Mutating a minibinder against an AsnC/Lrp ligand-binding domain

The starting design is a 78-residue minibinder that lays its strand alongside a strand of its target, the ligand-binding domain of a bacterial AsnC/Lrp transcription regulator. All structures and binding effects described here are computed, not measured.

Target: MQAYVLINLSTTNVADALKKIRGADGVKYAHLVTGLHDIVAFIEADSLKGLRDVIVNGLLSIPDVSKTITMIVVDGE

Starting binder: SPAAFPGPGARVLNLVDGRVRSADARPYSPEQMAVIDPIYDEIMTLDAKDPADRKREAKLLRELVRVMQEFDAANAAQ

The two are predicted to dock like this:
């Protein structure tokens, strides 16, 4: 099961935050972006419970991560 | 940079900080959550190592997204 995560940061030190996000278990890749969000990540797990664990325990546990918006592709992707 | 979000025909489940939210990231009403919560809660009981539970999860996820899309359409019409 795969999802895109839009991430907002509470820091201007985006390079360190990106490194921590890329190192989180279940994160396949992450990139800095422009616009309303700071980072887009692609995450993978074996279940919806697993994806929620990556978000809550993997991403939101990082002090500089202030908000996540996740889009899970359920069908046709 | 990753190229794009899922296209307009894609079926997606939206979470904000791990919580089910509408396509515009707003909370559903209590009445709408009363329909969503039982489906979401059953999904959270499933064992990803059990093939029958993986099949059940896929079915429940499709139902959840269908219900959310109906509620999003109803909310947008108001």
């Amino acid at each position: 099961m795969q999802a895109y995560v839009l991430i907002n940061l509470s820091t201007t030190n985006v390079a360190d935050a990106l490194k921590k996000i890329r190192g989180a278990d279940g994160v396949k890749y992450a990139h800095l972006v422009t616009g309303l969000h700071d980072i887009v990540a692609f995450i993978e797990a074996d279940s919806l419970k697993g994806l929620r664990d990556v978000i809550v325990n993997g991403l939101l546990s990082i002090p500089d991560v202030s908000k996540t918006i996740t889009m899970i592709v359920v069908d046709g992707e | 940079s990753p190229a794009a979000f899922p296209g307009p025909g894609a079926r997606v489940l939206n979470l904000v900080d791990g919580r089910v939210r509408s396509a515009d990231a707003r909370p559903y009403s209590p009445e709408q959550m009363a329909v969503i919560d039982p489906i979401y809660d059953e999904i959270m009981t499933l064992d990803a190592k059990d093939p029958a539970d993986r099949k059940r999860e896929a079915k429940l996820l499709r139902e959840l997204v269908r219900v959310m899309q109906e509620f999003d359409a109803a909310n947008a019409a108001q």

Binder R11, L13, L15 and D17 form backbone hydrogen bonds with target V74, I72, T70 and T68, respectively. Binder helix residues Y40, I43, M44 and E57 gather around target L48. Each mutant is built on, and compared with, the best design so far, the incumbent.

What do L13W, L15H and D17R do? They are predicted to impair binding severely. Both binder leucines originally rest against target I72, and the mutant has no reliable pose. Bulkier or more polar side chains may fit this hydrophobic spot poorly.

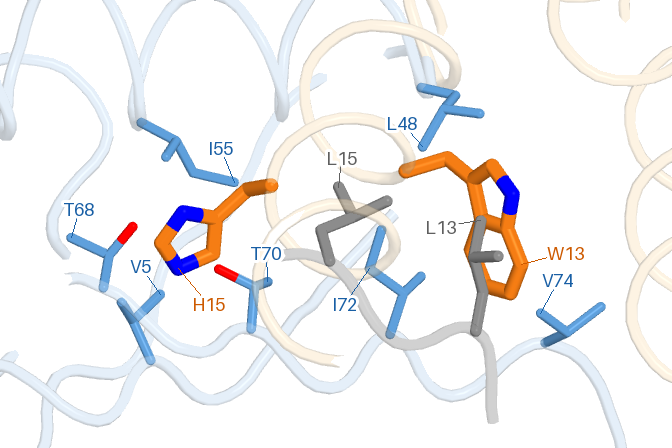
L13W and L15H overlaid on the earlier pose near target T70 and I72, with old side chains gray, new ones orange and target residues blue. Each close-up shows one of several predicted models, with close polar atoms joined by dashes; some don't hold up in repeat predictions, and the text doesn't count them.

How do P2K, R11Q and L61K fare? The modelled interface deteriorates sharply, leaving the binder's placement uncertain. Neutral glutamine cannot reproduce binder R11's salt bridge to target D75, and the lysines put charge where nonpolar residues meet target Y29 and M1. Any of these could contribute.

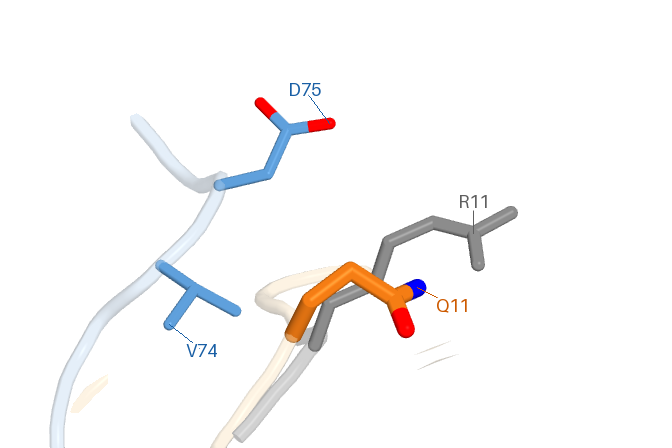
R11Q beside target V74 and D75.

What follows from P6F, R11K and Y40W? The modelled interface improves greatly, and this mutant becomes the incumbent. Binder F6 reaches target Y4 and M71 as well as V73, while binder W40 adds target R52 to its L48 contact. The larger aromatic surfaces plausibly outweigh the lost salt bridge to target D75.

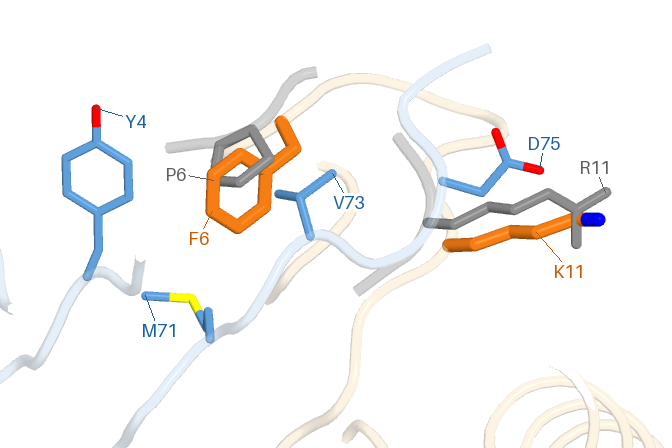
R11K and P6F with target Y4, M71, V73 and D75.

What happens with K11N, V12T and E57A? Predicted binding is much poorer. Binder N11 keeps the backbone bond, but position 12 shifts from target M71 to I72. Alanine loses the glutamate's contact with target S47 and its hydrogen bond to the L48 backbone, possibly an important anchor.

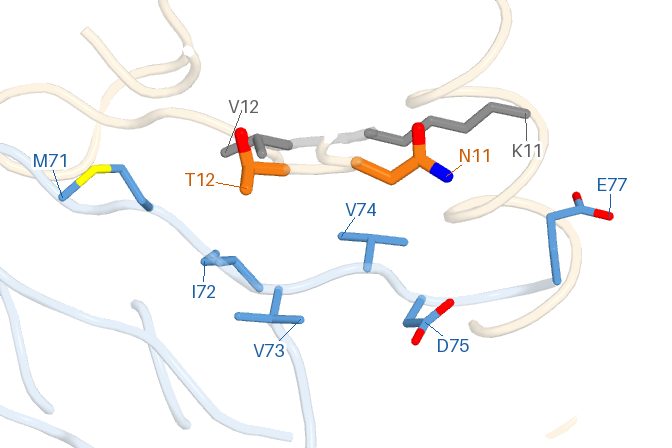
K11N and V12T near target M71, I72 and V74.

How do F5M, D17Y and L46P compare? They are predicted to impair binding heavily, and no dependable pose emerges. Tyrosine may not fit where binder D17 hydrogen-bonds to target T68, though replacing the ring against target Y4 or stiffening a loop with proline could also matter.

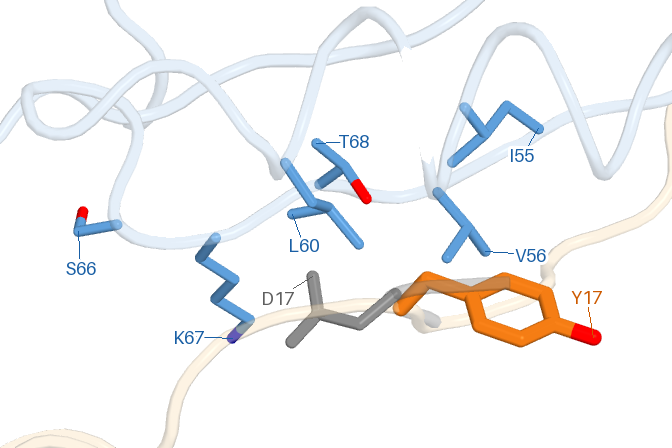
D17Y near target L60 and T68.

What about A10D, L13Y and G18N? The modelled interface deteriorates badly, with no trustworthy placement. Tyrosine may crowd target I72, where binder L13 sits. Binder A10 and G18 make little contact, but glycine could permit a loop shape that other residues resist.

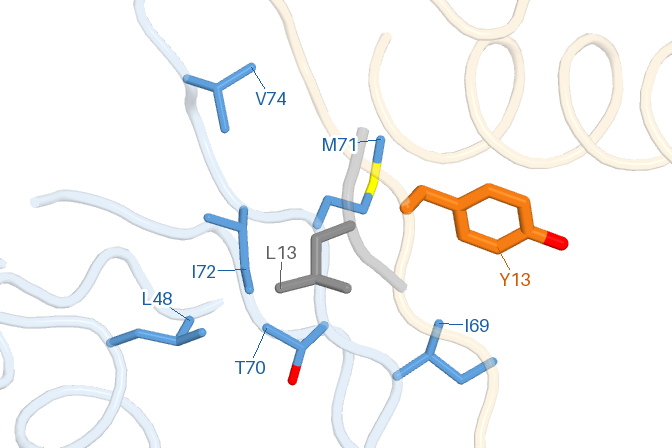
L13Y near target L48 and I72.

Where do N14L, D17N and M68V lead? They are predicted to improve binding and are carried forward. Binder L14 settles against target M71, which asparagine only grazed, a reasonable hydrophobic match. Binder N17 retains most of the hydrogen bonding to target T68, and binder position 68 stays off the interface. No single mutation can take the credit.

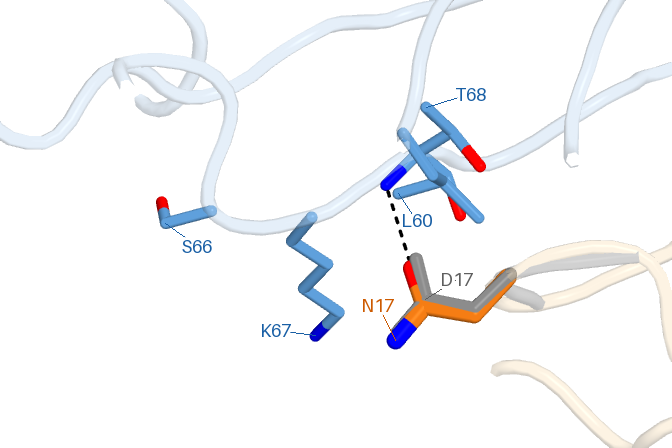
D17N beside target L60 and T68.

What is the effect of P2K, N17R and E57R? Predicted binding falls steeply, and the pose is unresolved. Long, positive arginines seem ill suited to replacing binder N17 and E57, which hydrogen-bond to the target backbone at T68 and L48. Lysine also replaces a proline lying against target M71.

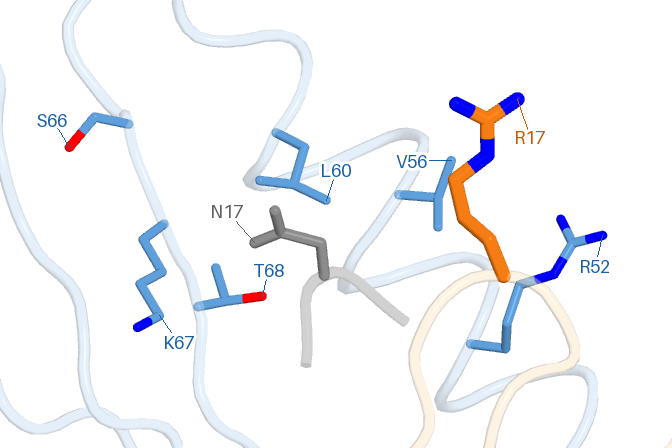
N17R overlaid on the earlier pose near target L60 and T68.

How does the mutant with K11P, L14N and W40Y do? Its modelled interface deteriorates. Binder P11 preserves the backbone bond to target V74, but position 14 now only brushes target M71, and position 40 trades target R52 for L48. Reduced packing at these reverted positions is a possible cause.

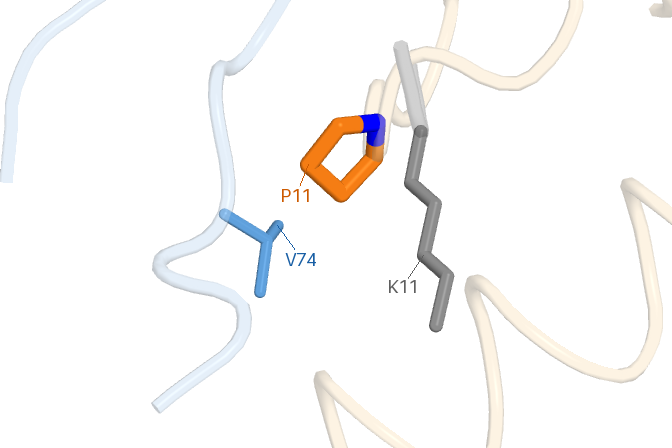
K11P beside target V74.

What comes of P2N, F6L and K11L? Predicted binding is about unchanged, so the incumbent stays. Binder positions 2 and 6 let go of the patch around target M71, while binder L11 adds target G76 and binder W40 regains target L48. These gains may offset the losses.

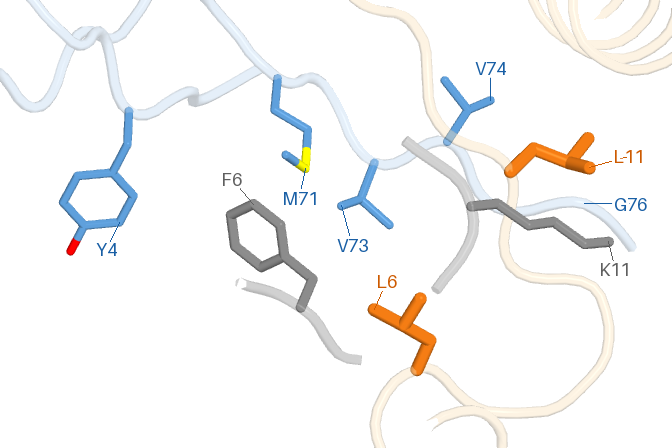
K11L and F6L with target Y4, M71, V74 and G76.

And K11M, L15T and N17T? They are predicted to impair binding greatly, leaving no convincing pose. Short, branched threonine may neither cover target T70 and I72 as binder L15 does nor match binder N17's bonding to target T68.

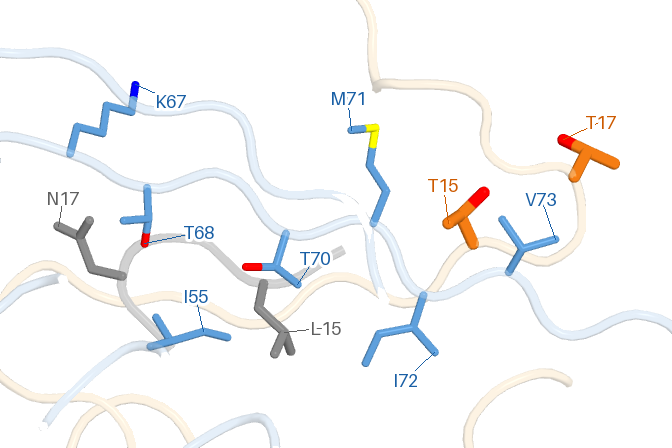
L15T and N17T overlaid on the earlier pose near target T68, T70 and I72.

What do K11R, L14I and D50S bring? The modelled interface improves, making this the incumbent. Binder R11 keeps the backbone bond to target V74, binder I14 still meets target M71, and binder S50 makes no lasting contact. Elsewhere, binder W40 regains target L48. Isoleucine's preference for strands may help, but the contacts offer no clear explanation.

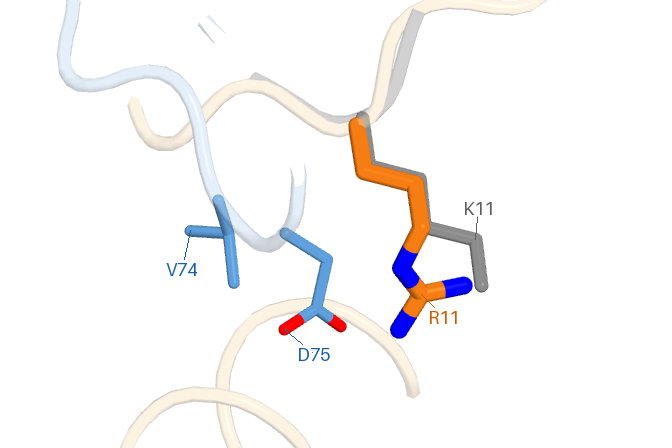
K11R near target V74 and D75.

How do F6W, I43L and L61Q turn out? They are predicted to impair binding. All the new side chains keep their predecessors' partners, and binder Q61 adds target L48, but binder L13 no longer packs against target I72. The altered shapes may disturb the strand's fit.

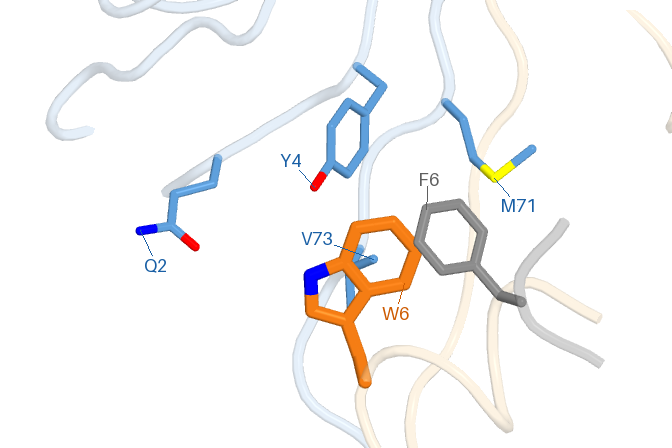
F6W near target Y4, M71 and V73, with the old binder overlaid on the new pose.

What results from V12F, I14L and R54K? The modelled interface deteriorates markedly. Binder positions 12 and 14 leave target M71 for V73 and I69, and lysine loses binder R54's hydrogen bond to the target D46 backbone. Since leucine at 14 served an earlier incumbent, the other mutations are likelier causes.

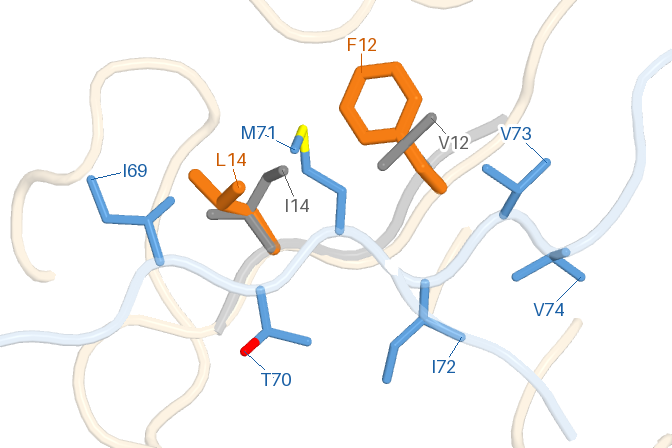
V12F and I14L with target I69, M71 and V73.

How do R11N, G18A and E57D perform? They are predicted to impair binding severely, and the binder cannot be placed reliably. Aspartate may be too short to reach the target L48 backbone as binder E57 does. The loop mutations at either end of the binder's strand could also upset its pairing.

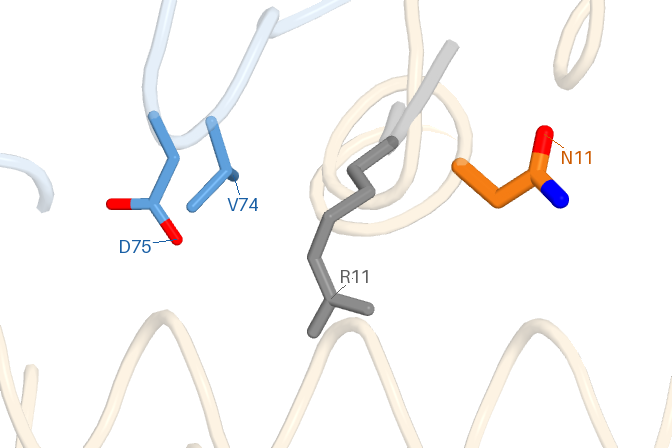
R11N overlaid on the earlier pose near target V74 and D75.

What about R11L, L61A and R62K? Predicted binding holds roughly level, and the incumbent remains. Binder L11 keeps the backbone bond to target V74, and both it and A61 pack there. Binder K62 only skims target D75, suggesting that the arginine's contact is dispensable.

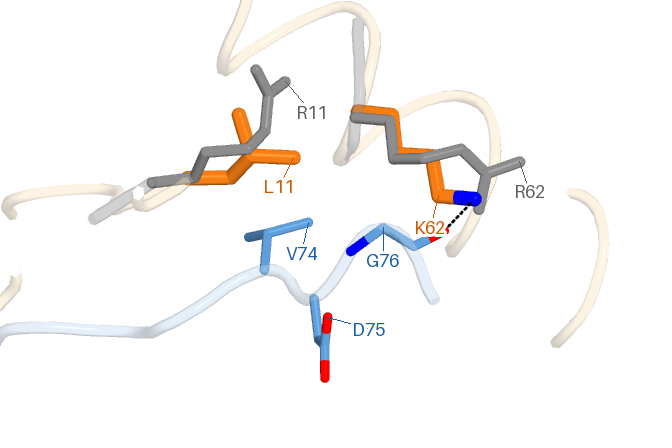
R11L and R62K with target V74, D75 and G76.

Where do P2L, F5V and V16Q take the design? The modelled interface deteriorates. Binder Q16 gains contact with target K67, but binder positions 2 and 5 draw away from target M71, and binder F6 loses target Y4. A looser first helix may be responsible.

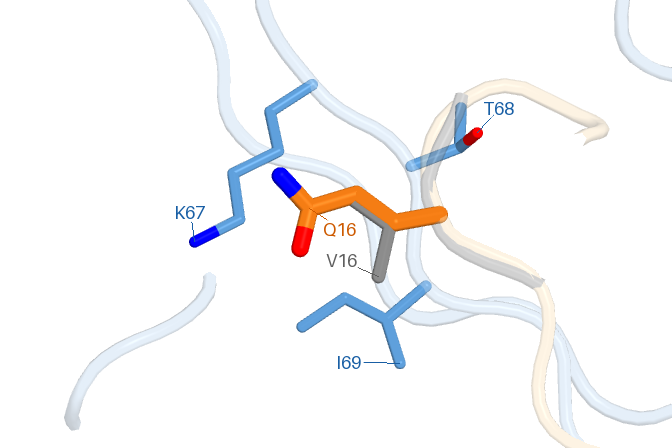
V16Q near target K67, T68 and I69.

What do V12I, L15A and V65A do? They are predicted to impair binding greatly. Binder A15 keeps the backbone bond to target T70 but loses leucine's packing against T70 and I72. Binder position 12 slides from target M71 to V73, while binder A65 still meets target V74. Backbone pairing apparently needs well-fitted side chains too.

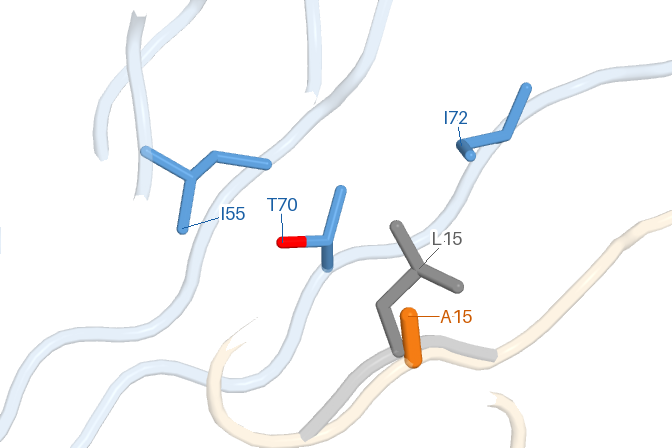
L15A near target I55, T70 and I72.

The best design overall carries P6F, N14I, D17N, Y40W, D50S and M68V, and its modelled interface is far better than the starting one.

Final binder: SPAAFFGPGARVLILVNGRVRSADARPYSPEQMAVIDPIWDEIMTLDAKSPADRKREAKLLRELVRVVQEFDAANAAQ

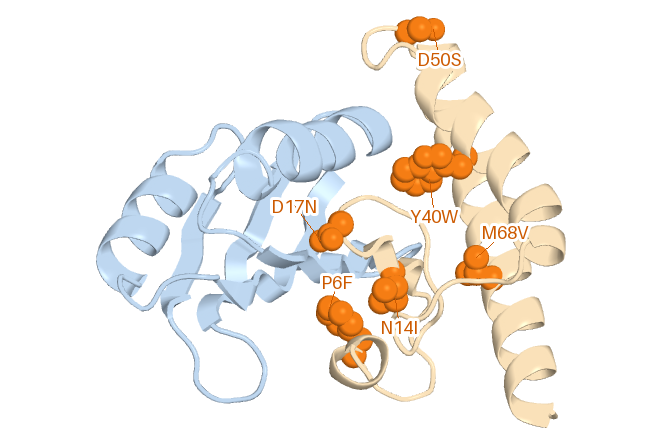
The final complex, with the target pale blue, the binder pale orange and side chains that differ from the start as orange spheres.

The predictions favor a binder strand paired with target T68 to V74, with leucines at binder 13 and 15 against target I72, branched hydrophobic residues at 12 and 14 against target M71, and asparagine or aspartate at 17 bonding to target T68. Around target L48 and R52, they favor tryptophan at binder 40, nonpolar side chains at 43 and 44, and glutamate at 57 to reach the backbone. Phenylalanine at binder 6 suits target Y4, M71 and V73, though it seems replaceable, and binder 11 accepts arginine, lysine or leucine. Because the mutations come in groups, individual roles are inferences, but the predictions argue against aromatics at binder 12, 13 or 17, small or polar residues at 15, arginine at 17, and shortening or reversing the charge of binder E57.